The target is the xylose isomerase domain protein TIM barrel from Pseudomonadota.

Target sequence: MDFFQPVPLALAHLTALDLPPPELVTAAAAAGYAAVGLRLYPAFAGSRFYSLPAGSAAIAEVRHRLDATGLTVNDIEFIGIGADFDAAALDPLLETAAELGARCLSVCGDDPERARLSANFARLCERAAPFGLRVELEFMAWRAVARFGDAAEVVTAARQPNGGMLIDALHVWRTGGSERDLGSVPAAMIRTAQLCDAPAAPPPTSEALLEEARAGRLAPGRGGLPVAALLAALPDDTALSLEVPGGGQVPLERHVREVFEATRNLIASLATVRS

Starting minibinder sequence: SLPFKILRLVIQYKKLFEGNPGDPDNIKQRKKLRKETVEALIEASKDTDKEVYELSKAHLKIVDDEDDDDDDAEKADELFDDFLDRVIEIQRKR

Folding the sequences together gives this model.
Amino acid sequence: MDFFQPVPLALAHLTALDLPPPELVTAAAAAGYAAVGLRLYPAFAGSRFYSLPAGSAAIAEVRHRLDATGLTVNDIEFIGIGADFDAAALDPLLETAAELGARCLSVCGDDPERARLSANFARLCERAAPFGLRVELEFMAWRAVARFGDAAEVVTAARQPNGGMLIDALHVWRTGGSERDLGSVPAAMIRTAQLCDAPAAPPPTSEALLEEARAGRLAPGRGGLPVAALLAALPDDTALSLEVPGGGQVPLERHVREVFEATRNLIASLATVRS
Amino acid sequence: SLPFKILRLVIQYKKLFEGNPGDPDNIKQRKKLRKETVEALIEASKDTDKEVYELSKAHLKIVDDEDDDDDDAEKADELFDDFLDRVIEIQRKR
Repeated sequence: MDFFQPVPLALAHLTALDLPPPELVTAAAAAGYAAVGLRLYPAFAGSRFYSLPAGSAAIAEVRHRLDATGLTVNDIEFIGIGADFDAAALDPLLETAAELGARCLSVCGDDPERARLSANFARLCERAAPFGLRVELEFMAWRAVARFGDAAEVVTAARQPNGGMLIDALHVWRTGGSERDLGSVPAAMIRTAQLCDAPAAPPPTSEALLEEARAGRLAPGRGGLPVAALLAALPDDTALSLEVPGGGQVPLERHVREVFEATRNLIASLATVRS
Repeated sequence: SLPFKILRLVIQYKKLFEGNPGDPDNIKQRKKLRKETVEALIEASKDTDKEVYELSKAHLKIVDDEDDDDDDAEKADELFDDFLDRVIEIQRKR
């Protein structure tokens, strides 16, 4: 039970990637989420994603379930901006995102040439703006944009009003940062955070870090990451999304529900004034 | 969102009790956070929950009337806890 009104929570698609979008929406609604992310672009070659072309029967089915449940679409996952990036090639995805009413696109930086990356980030922002979409850059240890400061530089240099950063709790900790980093950028740069948990001690190898991020996350409150401190440091307008790939041995609908419940329990414990 | 803003403010308020709660700067910051929390609750409830709205407006007057007395700080914290408990109880019955 939340303090006053439920804090709205989104379900990141990576939490239950094998649920197709209609089933993800239904599972999220049944668990009490307010929104979903949808993985409609491959995070890397061969990774799972779903196709919802604008005007298709597939997108109509998803829209029907969104309307019936009252859920919204938080973001479109997940675009790597590499050296060969062509923002115009994403116009069909932008049309899909607009038809779904998505808030933003979640991106990462795969281009090691920083000025070219910022220019391509800006081009994507320019194409996304007429659709009312933000573009939010996520840093993570194994990509060219690895740390908070790197992402902040790219977004700042791009100079786009709809450009921002995606704050993933795991990546804050695993790249050597802290919640204090958030104060080094304007509040308006941060509109989305992804929550999870993990053991306080990082895994010992780069391979283990990648496995943790993709398949081994814990629900908020079930590990040792500074989730409460991060929540306190986030701007007021931040949308909260639960990205907890893991749960291993339980059905995905149950995992989705259990992640929601764990997060509600954490929030309730943080909201209690007289503990 | 307003629910999230309220959560953030409460987390920040509770954290000040882990420090030096007798410190004058800490006392001033707690009063600031109490006021901001009440104002956020007023905004969140004005069109959706008349009972919470009226309770929050009444508590804002309490915060605005607080003196600089150290005894007043401890009592102010206690009244604020009572206020938050009443808000939680109202919402639980909904």

All structures and outcomes here are computed rather than measured, with each effect drawn from a comparison of predicted interfaces.

## Variant 1: positions 14 and 91

True or false: would Lys14→Leu and Gln91→Ile cost the binder some of its predicted binding?

Result: True, predicted binding falls. The starting design remains the incumbent, the best so far.

Binder Lys14 rests against target Val273, whereas leucine only grazes target Leu270 and Thr272. Ile91 keeps glutamine's contact with target Phe4 and adds Phe3. Elsewhere, binder Asp82 and Asp85 lose their salt bridges to target Arg274, and binder Arg8 loses its hydrogen bond to target Ala232. Together these losses may outweigh the added packing, though neither mutation can be blamed alone.

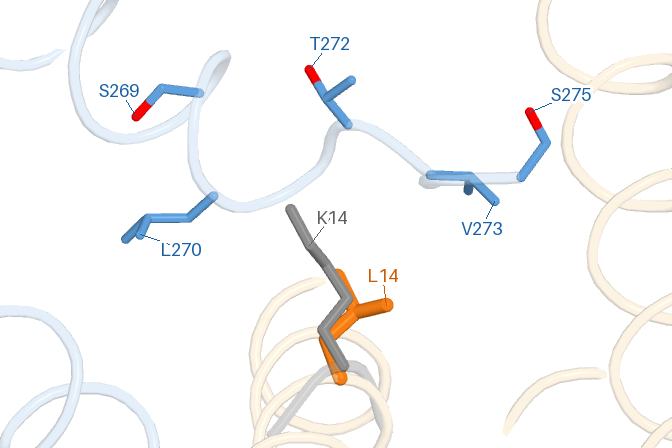
Lys14→Leu near target Leu270, Thr272 and Val273, with the old side chain gray, the new one orange and target residues blue. These views use one predicted model apiece and draw its polar contacts as dashes; some don't hold up in repeat predictions, and the text doesn't count them.

## Variant 2: position 11

Is Ile11→Phe harmful or helpful to the modelled complex?

Result: Very harmful to predicted binding. The incumbent stays.

On binder helix 1, Ile11 nestles among target Leu231, Ala232 and Leu270. With phenylalanine, the binder cannot be placed reliably, so its new contacts are unknown. This hydrophobic patch may have room for a branched side chain but not a rigid ring.

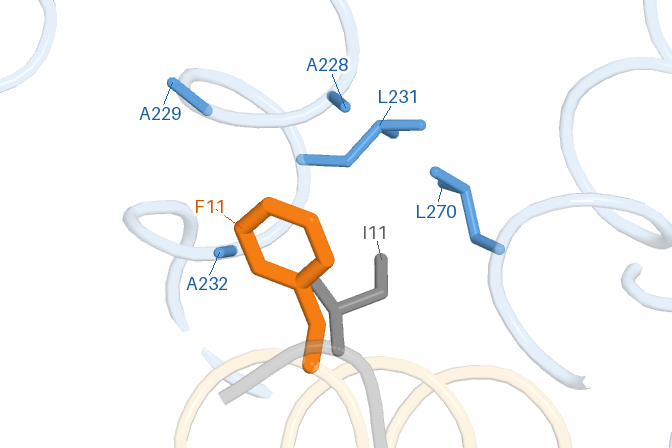
Ile11→Phe with target Leu231, Ala232 and Leu270.

## Variant 3: position 15

Briefly: what does Lys15→Phe do to predicted binding?

Result: It improves it, and Phe15 is carried forward.

Lys15, one turn further along binder helix 1, has no lasting contact with the target. Phenylalanine lies across target Ala228, Ala229 and Ala232. These small side chains probably form a shallow, nonpolar surface that suits a flat ring better than a flexible, charged chain.

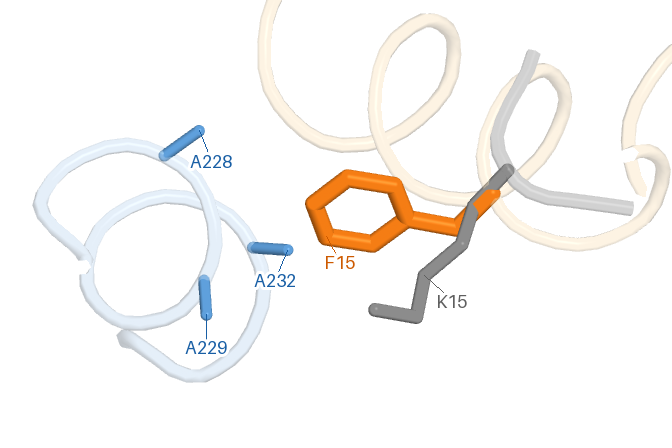
Lys15→Phe with target Ala228, Ala229 and Ala232.

## Variant 4: positions 10 and 81

Do Val10→Ile and Asp81→Val make the modelled binder stickier?

Result: Yes, it is predicted to be stickier. Both mutations join the incumbent.

The longer Ile10 keeps valine's contact with target Phe3 and also reaches Ala271. On binder helix 4, Asp81 touches target Arg274 and hydrogen-bonds to Ser275; valine gives up those bonds and sits against target Val273 and Arg274. Binder Leu7 also trades target Val7 for Leu270 and Ala271. Broader nonpolar coverage near the target's C-terminus may explain the gain, but each mutation's share is unknown.

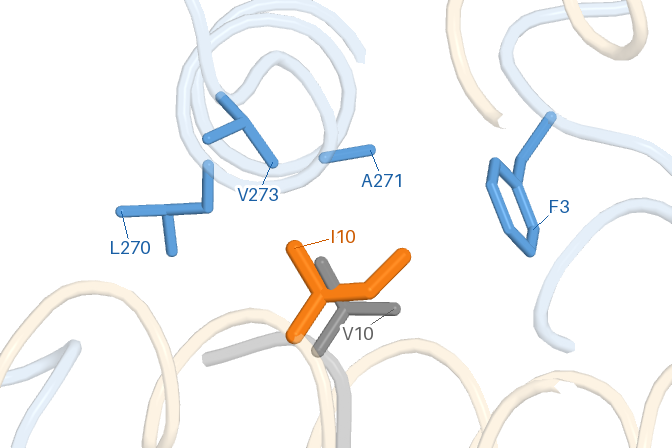
Val10→Ile with target Phe3, Leu270, Ala271 and Val273.

## Variant 5: positions 5 and 8

Do Lys5→Glu and Arg8→Tyr damage predicted binding?

Result: They do; predicted binding suffers badly, and neither is kept.

Binder Lys5 and Arg8 both form salt bridges with target Asp236, and the arginine also hydrogen-bonds to the target backbone at Ala232 and Leu234. The variant yields no dependable binding geometry. Removing both positive charges and placing a negative one near the aspartate is a plausible cause, as is tyrosine's bulk.

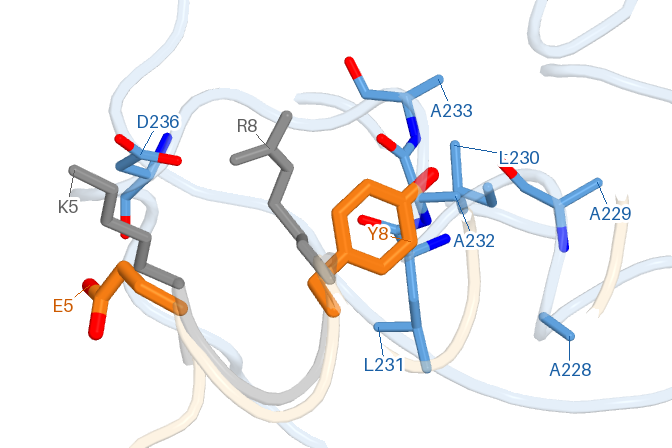
Arg8→Tyr and Lys5→Glu, laid onto the earlier design's pose, near target Ala232 and Asp236.

## Variant 6: position 4

True or false: relative to the incumbent, would Phe4→Met favor predicted binding?

Result: False; predicted binding is about the same. The binder keeps Phe4.

The ring contacts target Val7, Leu231, Leu234, Asp236 and Leu240, and methionine retains Val7, Asp236 and Leu240. Binder Lys5 loses its salt bridge, Leu7 its contact with target Leu270, and Arg8 its hydrogen bond to target Ala232. These losses do not explain the even outcome, though flexible, nonpolar methionine may fill the site adequately.

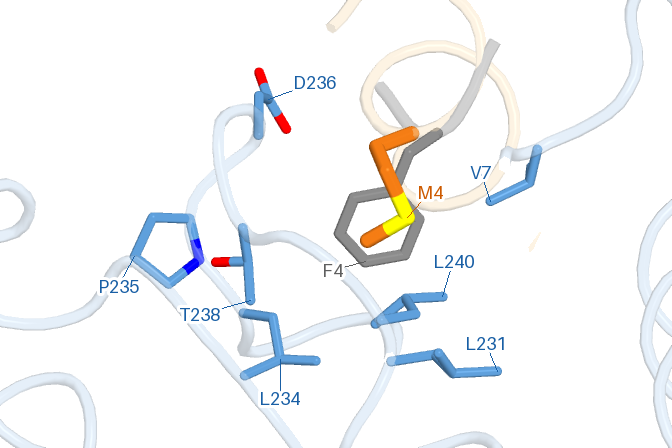
Phe4→Met with target Val7, Leu231, Leu234, Asp236 and Leu240.

## Variant 7: positions 5 and 81

True or false: would Lys5→Tyr and Val81→His cost some predicted binding?

Result: True, the predicted loss is large. The incumbent stands.

Binder Tyr5 only brushes target Asp236, where lysine makes a salt bridge. His81 touches target Val273 and Arg274, as valine does. The binder's N-terminus also rearranges: Ser1 switches its backbone hydrogen bond from target Asp236 to Gln5, Pro3 leaves target Gln5 and Val7, and Leu2 meets target Phe3 and Phe4. This disturbance may underlie the loss, although histidine could contribute.

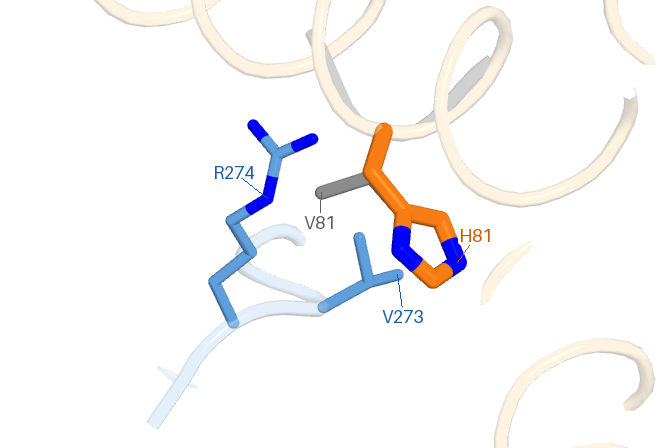
Val81→His near target Val273 and Arg274, with the old binder laid onto the new pose.

## Variant 8: positions 14 and 15

Are Lys14→Leu and Phe15→Leu harmful or helpful to the modelled complex?

Result: Strongly harmful in the prediction. Both are discarded.

In the incumbent, Lys14 hydrogen-bonds to the backbone of target Ser269, Leu270 and Thr272, where a helix ends. Leucine's side chain cannot make such bonds and touches only target Val273. Leu15 skims target Ala229 and Ala232, whereas the ring rests on Ala228 and Ala229. Binder Leu7 also loses target Leu270 and Ala271. Both polar anchoring and nonpolar coverage appear to suffer.

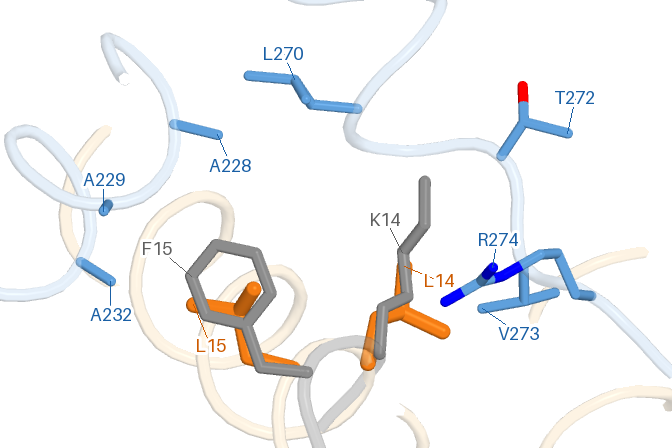
Lys14→Leu and Phe15→Leu with target Ala228, Ala229, Ala232, Leu270, Thr272 and Val273.

## Variant 9: positions 7 and 8

Briefly: how do Leu7→Ile and Arg8→Tyr affect predicted binding?

Result: They impair it severely. The incumbent is unchanged.

Binder Leu7 lies against target Ile267, Leu270 and Ala271, while Arg8 engages target Asp236 and the nearby backbone. The variant's placement is too uncertain to read contacts from. Variant 5 shares both Tyr8 and this uncertainty, which casts suspicion on the tyrosine without isolating it.

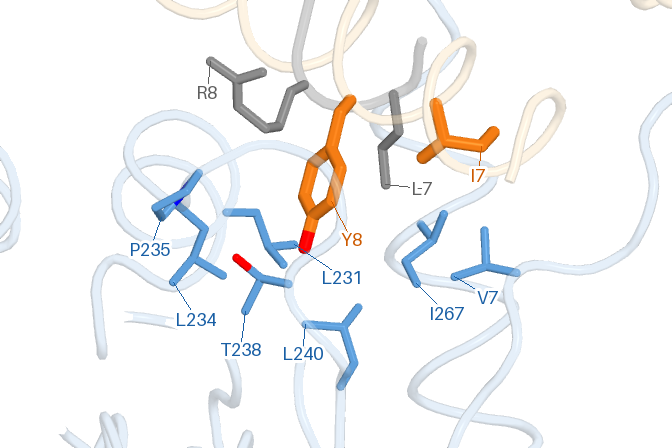
Arg8→Tyr and Leu7→Ile with target Val7, Leu231, Leu234 and Ile267.

## Variant 10: positions 8 and 88

Do Arg8→Lys and Ile88→Gln make the modelled binder stickier?

Result: Yes, it is expected to be stickier. This variant becomes the incumbent.

Lys8 preserves the salt bridge to target Asp236 and the hydrogen bond to Leu234's backbone, though not the one to Ala232. On binder helix 4, Ile88 hardly reaches target Ala271, whereas glutamine settles against target Met1 and Phe3. Binder Leu7 regains target Val7. The benefit may come from fuller contact with the target's N-terminus while the charge pair survives, but either mutation could be responsible.

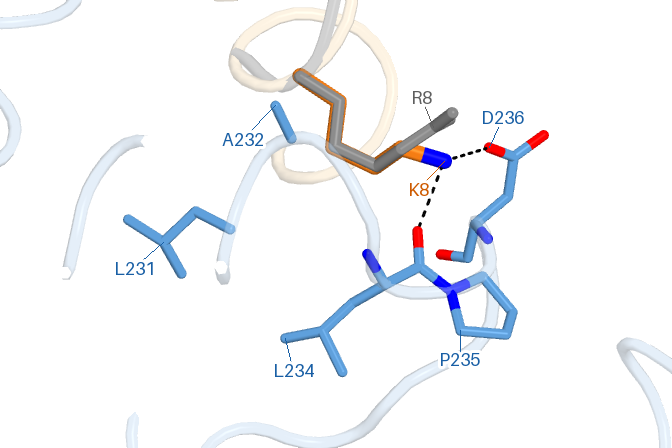
Arg8→Lys with target Ala232, Leu234 and Asp236.

## Variant 11: position 84

Does Leu84→Tyr damage predicted binding?

Result: It doesn't; predicted binding holds roughly steady. Leu84 stays.

Binder Leu84 contacts target Phe3. Tyrosine instead meets target Val273 and hydrogen-bonds to Ala271's backbone. Among other shifts, binder Ile6 and Ile10 lose target Phe3, while Ile10 gains target Val273 and binder Leu41 gains target Phe4. The gains and losses seem to cancel.

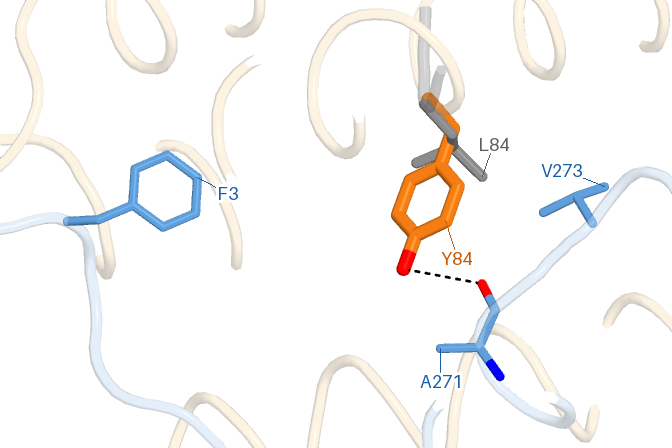
Leu84→Tyr with target Phe3, Ala271 and Val273.

## Variant 12: position 3

True or false: relative to the incumbent, would Pro3→Ala favor predicted binding?

Result: False; the prediction hardly moves, and Pro3 is retained.

At the start of binder helix 1, proline touches target Gln5 and Val7. Alanine keeps only Val7, and binder Gln88 loses target Met1. These contacts may be peripheral enough for either small side chain to serve.

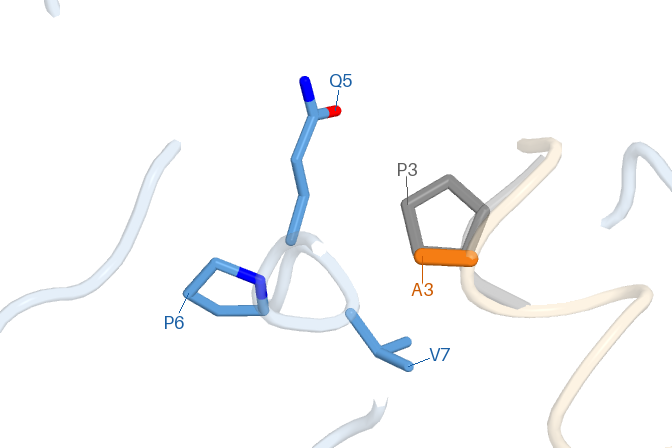
Pro3→Ala with target Gln5, Pro6 and Val7.

## Variant 13: positions 12 and 15

True or false: would Gln12→Gly and Phe15→Tyr cost some predicted binding?

Result: True, predicted binding drops. Neither is carried forward.

Binder Gln12 touches target Ala232 and hydrogen-bonds to its backbone, while glycine makes no persistent contact. Tyr15 gains a hydrogen bond to target Ala229's backbone but covers only that alanine, losing Ala228 and Ala232. Binder Lys5 also loses its salt bridge. Reduced coverage may be the cause, and glycine can destabilize a helix, but the mutations' effects cannot be separated.

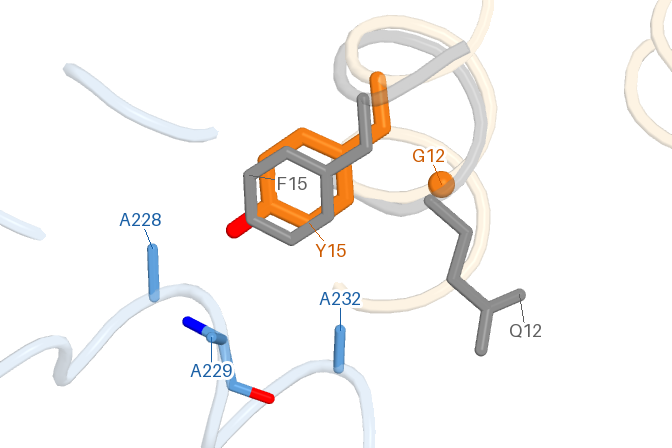
Phe15→Tyr and Gln12→Gly with target Ala228, Ala229 and Ala232.

## Variant 14: positions 14 and 91

Are Lys14→Glu and Gln91→Phe harmful or helpful to the modelled complex?

Result: Harmful to predicted binding. The incumbent holds.

Glu14 hydrogen-bonds to target Ser275 but forfeits lysine's bonds to the target backbone at Ser269, Leu270 and Thr272. The carbonyls at a helix's end generally favor a positive charge, so glutamate is probably a poor match. Phe91 spreads over target Met1 through Phe4 but lacks glutamine's hydrogen bond to Phe4's backbone, which may also matter. Binder Val81 and Asp82 lose target Arg274 as well.

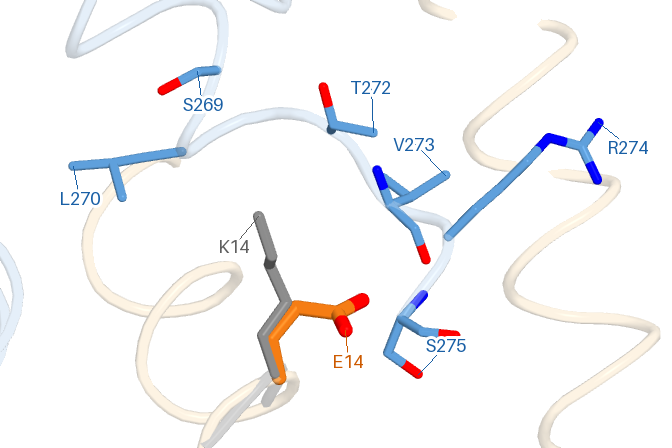
Lys14→Glu with target Ser269, Leu270, Thr272 and Ser275.

## Variant 15: position 82

Briefly: what does Asp82→Glu do to predicted binding?

Result: It has little or no effect, so Asp82 remains.

Binder Asp82 forms a salt bridge with target Arg274, while the longer glutamate finds no stable partner on the target. Binder Gln88 also loses target Met1. This bridge appears dispensable, perhaps because binder Asp85 pairs with the same arginine.

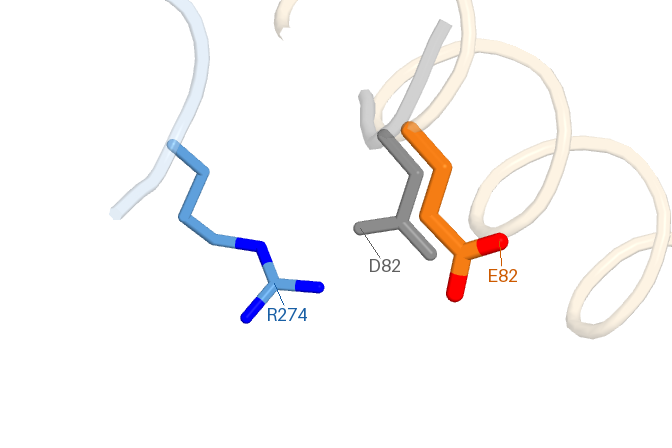
Asp82→Glu with target Arg274.

## The resulting design

The best design overall is variant 10, predicted to bind far better than the start. It carries Arg8→Lys, Val10→Ile, Lys15→Phe, Asp81→Val and Ile88→Gln.

Final sequence: SLPFKILKLIIQYKFLFEGNPGDPDNIKQRKKLRKETVEALIEASKDTDKEVYELSKAHLKIVDDEDDDDDDAEKADELFVDFLDRVQEIQRKR

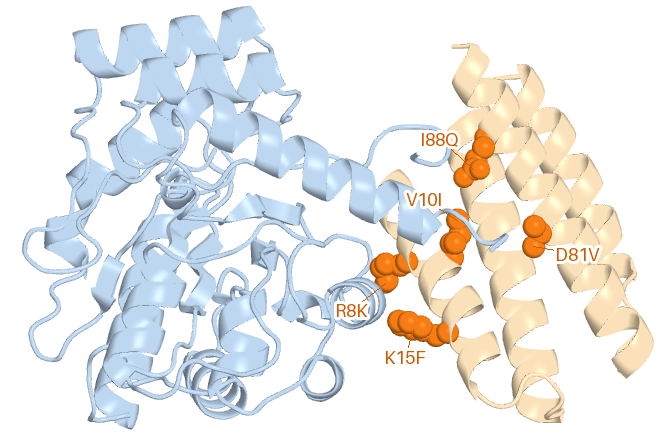
The whole final complex, with the target pale blue, the binder pale orange and side chains that differ from the start as orange spheres.

## What this target wants

The predictions favor a nonpolar face on binder helix 1. Phe4, Leu7, Ile10 and Ile11 cover the target surface around Leu231, Leu234, Leu270 and Ala271, with methionine tolerated at position 4. The clearest single gain is binder Phe15 over target Ala228, Ala229 and Ala232.

Beside that face, they favor positive charges: binder positions 5 and 8 near target Asp236, and Lys14 at the target helix end around Ser269 to Thr272. This evidence comes from paired mutations, so individual contributions are uncertain.

Binder helix 4 meets both target termini. The favored design places Val81 against target Val273 and Arg274, Asp85 by that arginine, and Leu84, Gln88 and Gln91 around target Phe3 and Phe4. Tyrosine at binder position 84, glutamate at 82 and alanine at 3 each change little.

The predictions argue against phenylalanine at binder position 11. Less directly, they disfavor tyrosine at 8, giving up lysine at 5 or 14, and mutations at 12 and 15 that uncover the target's alanine patch.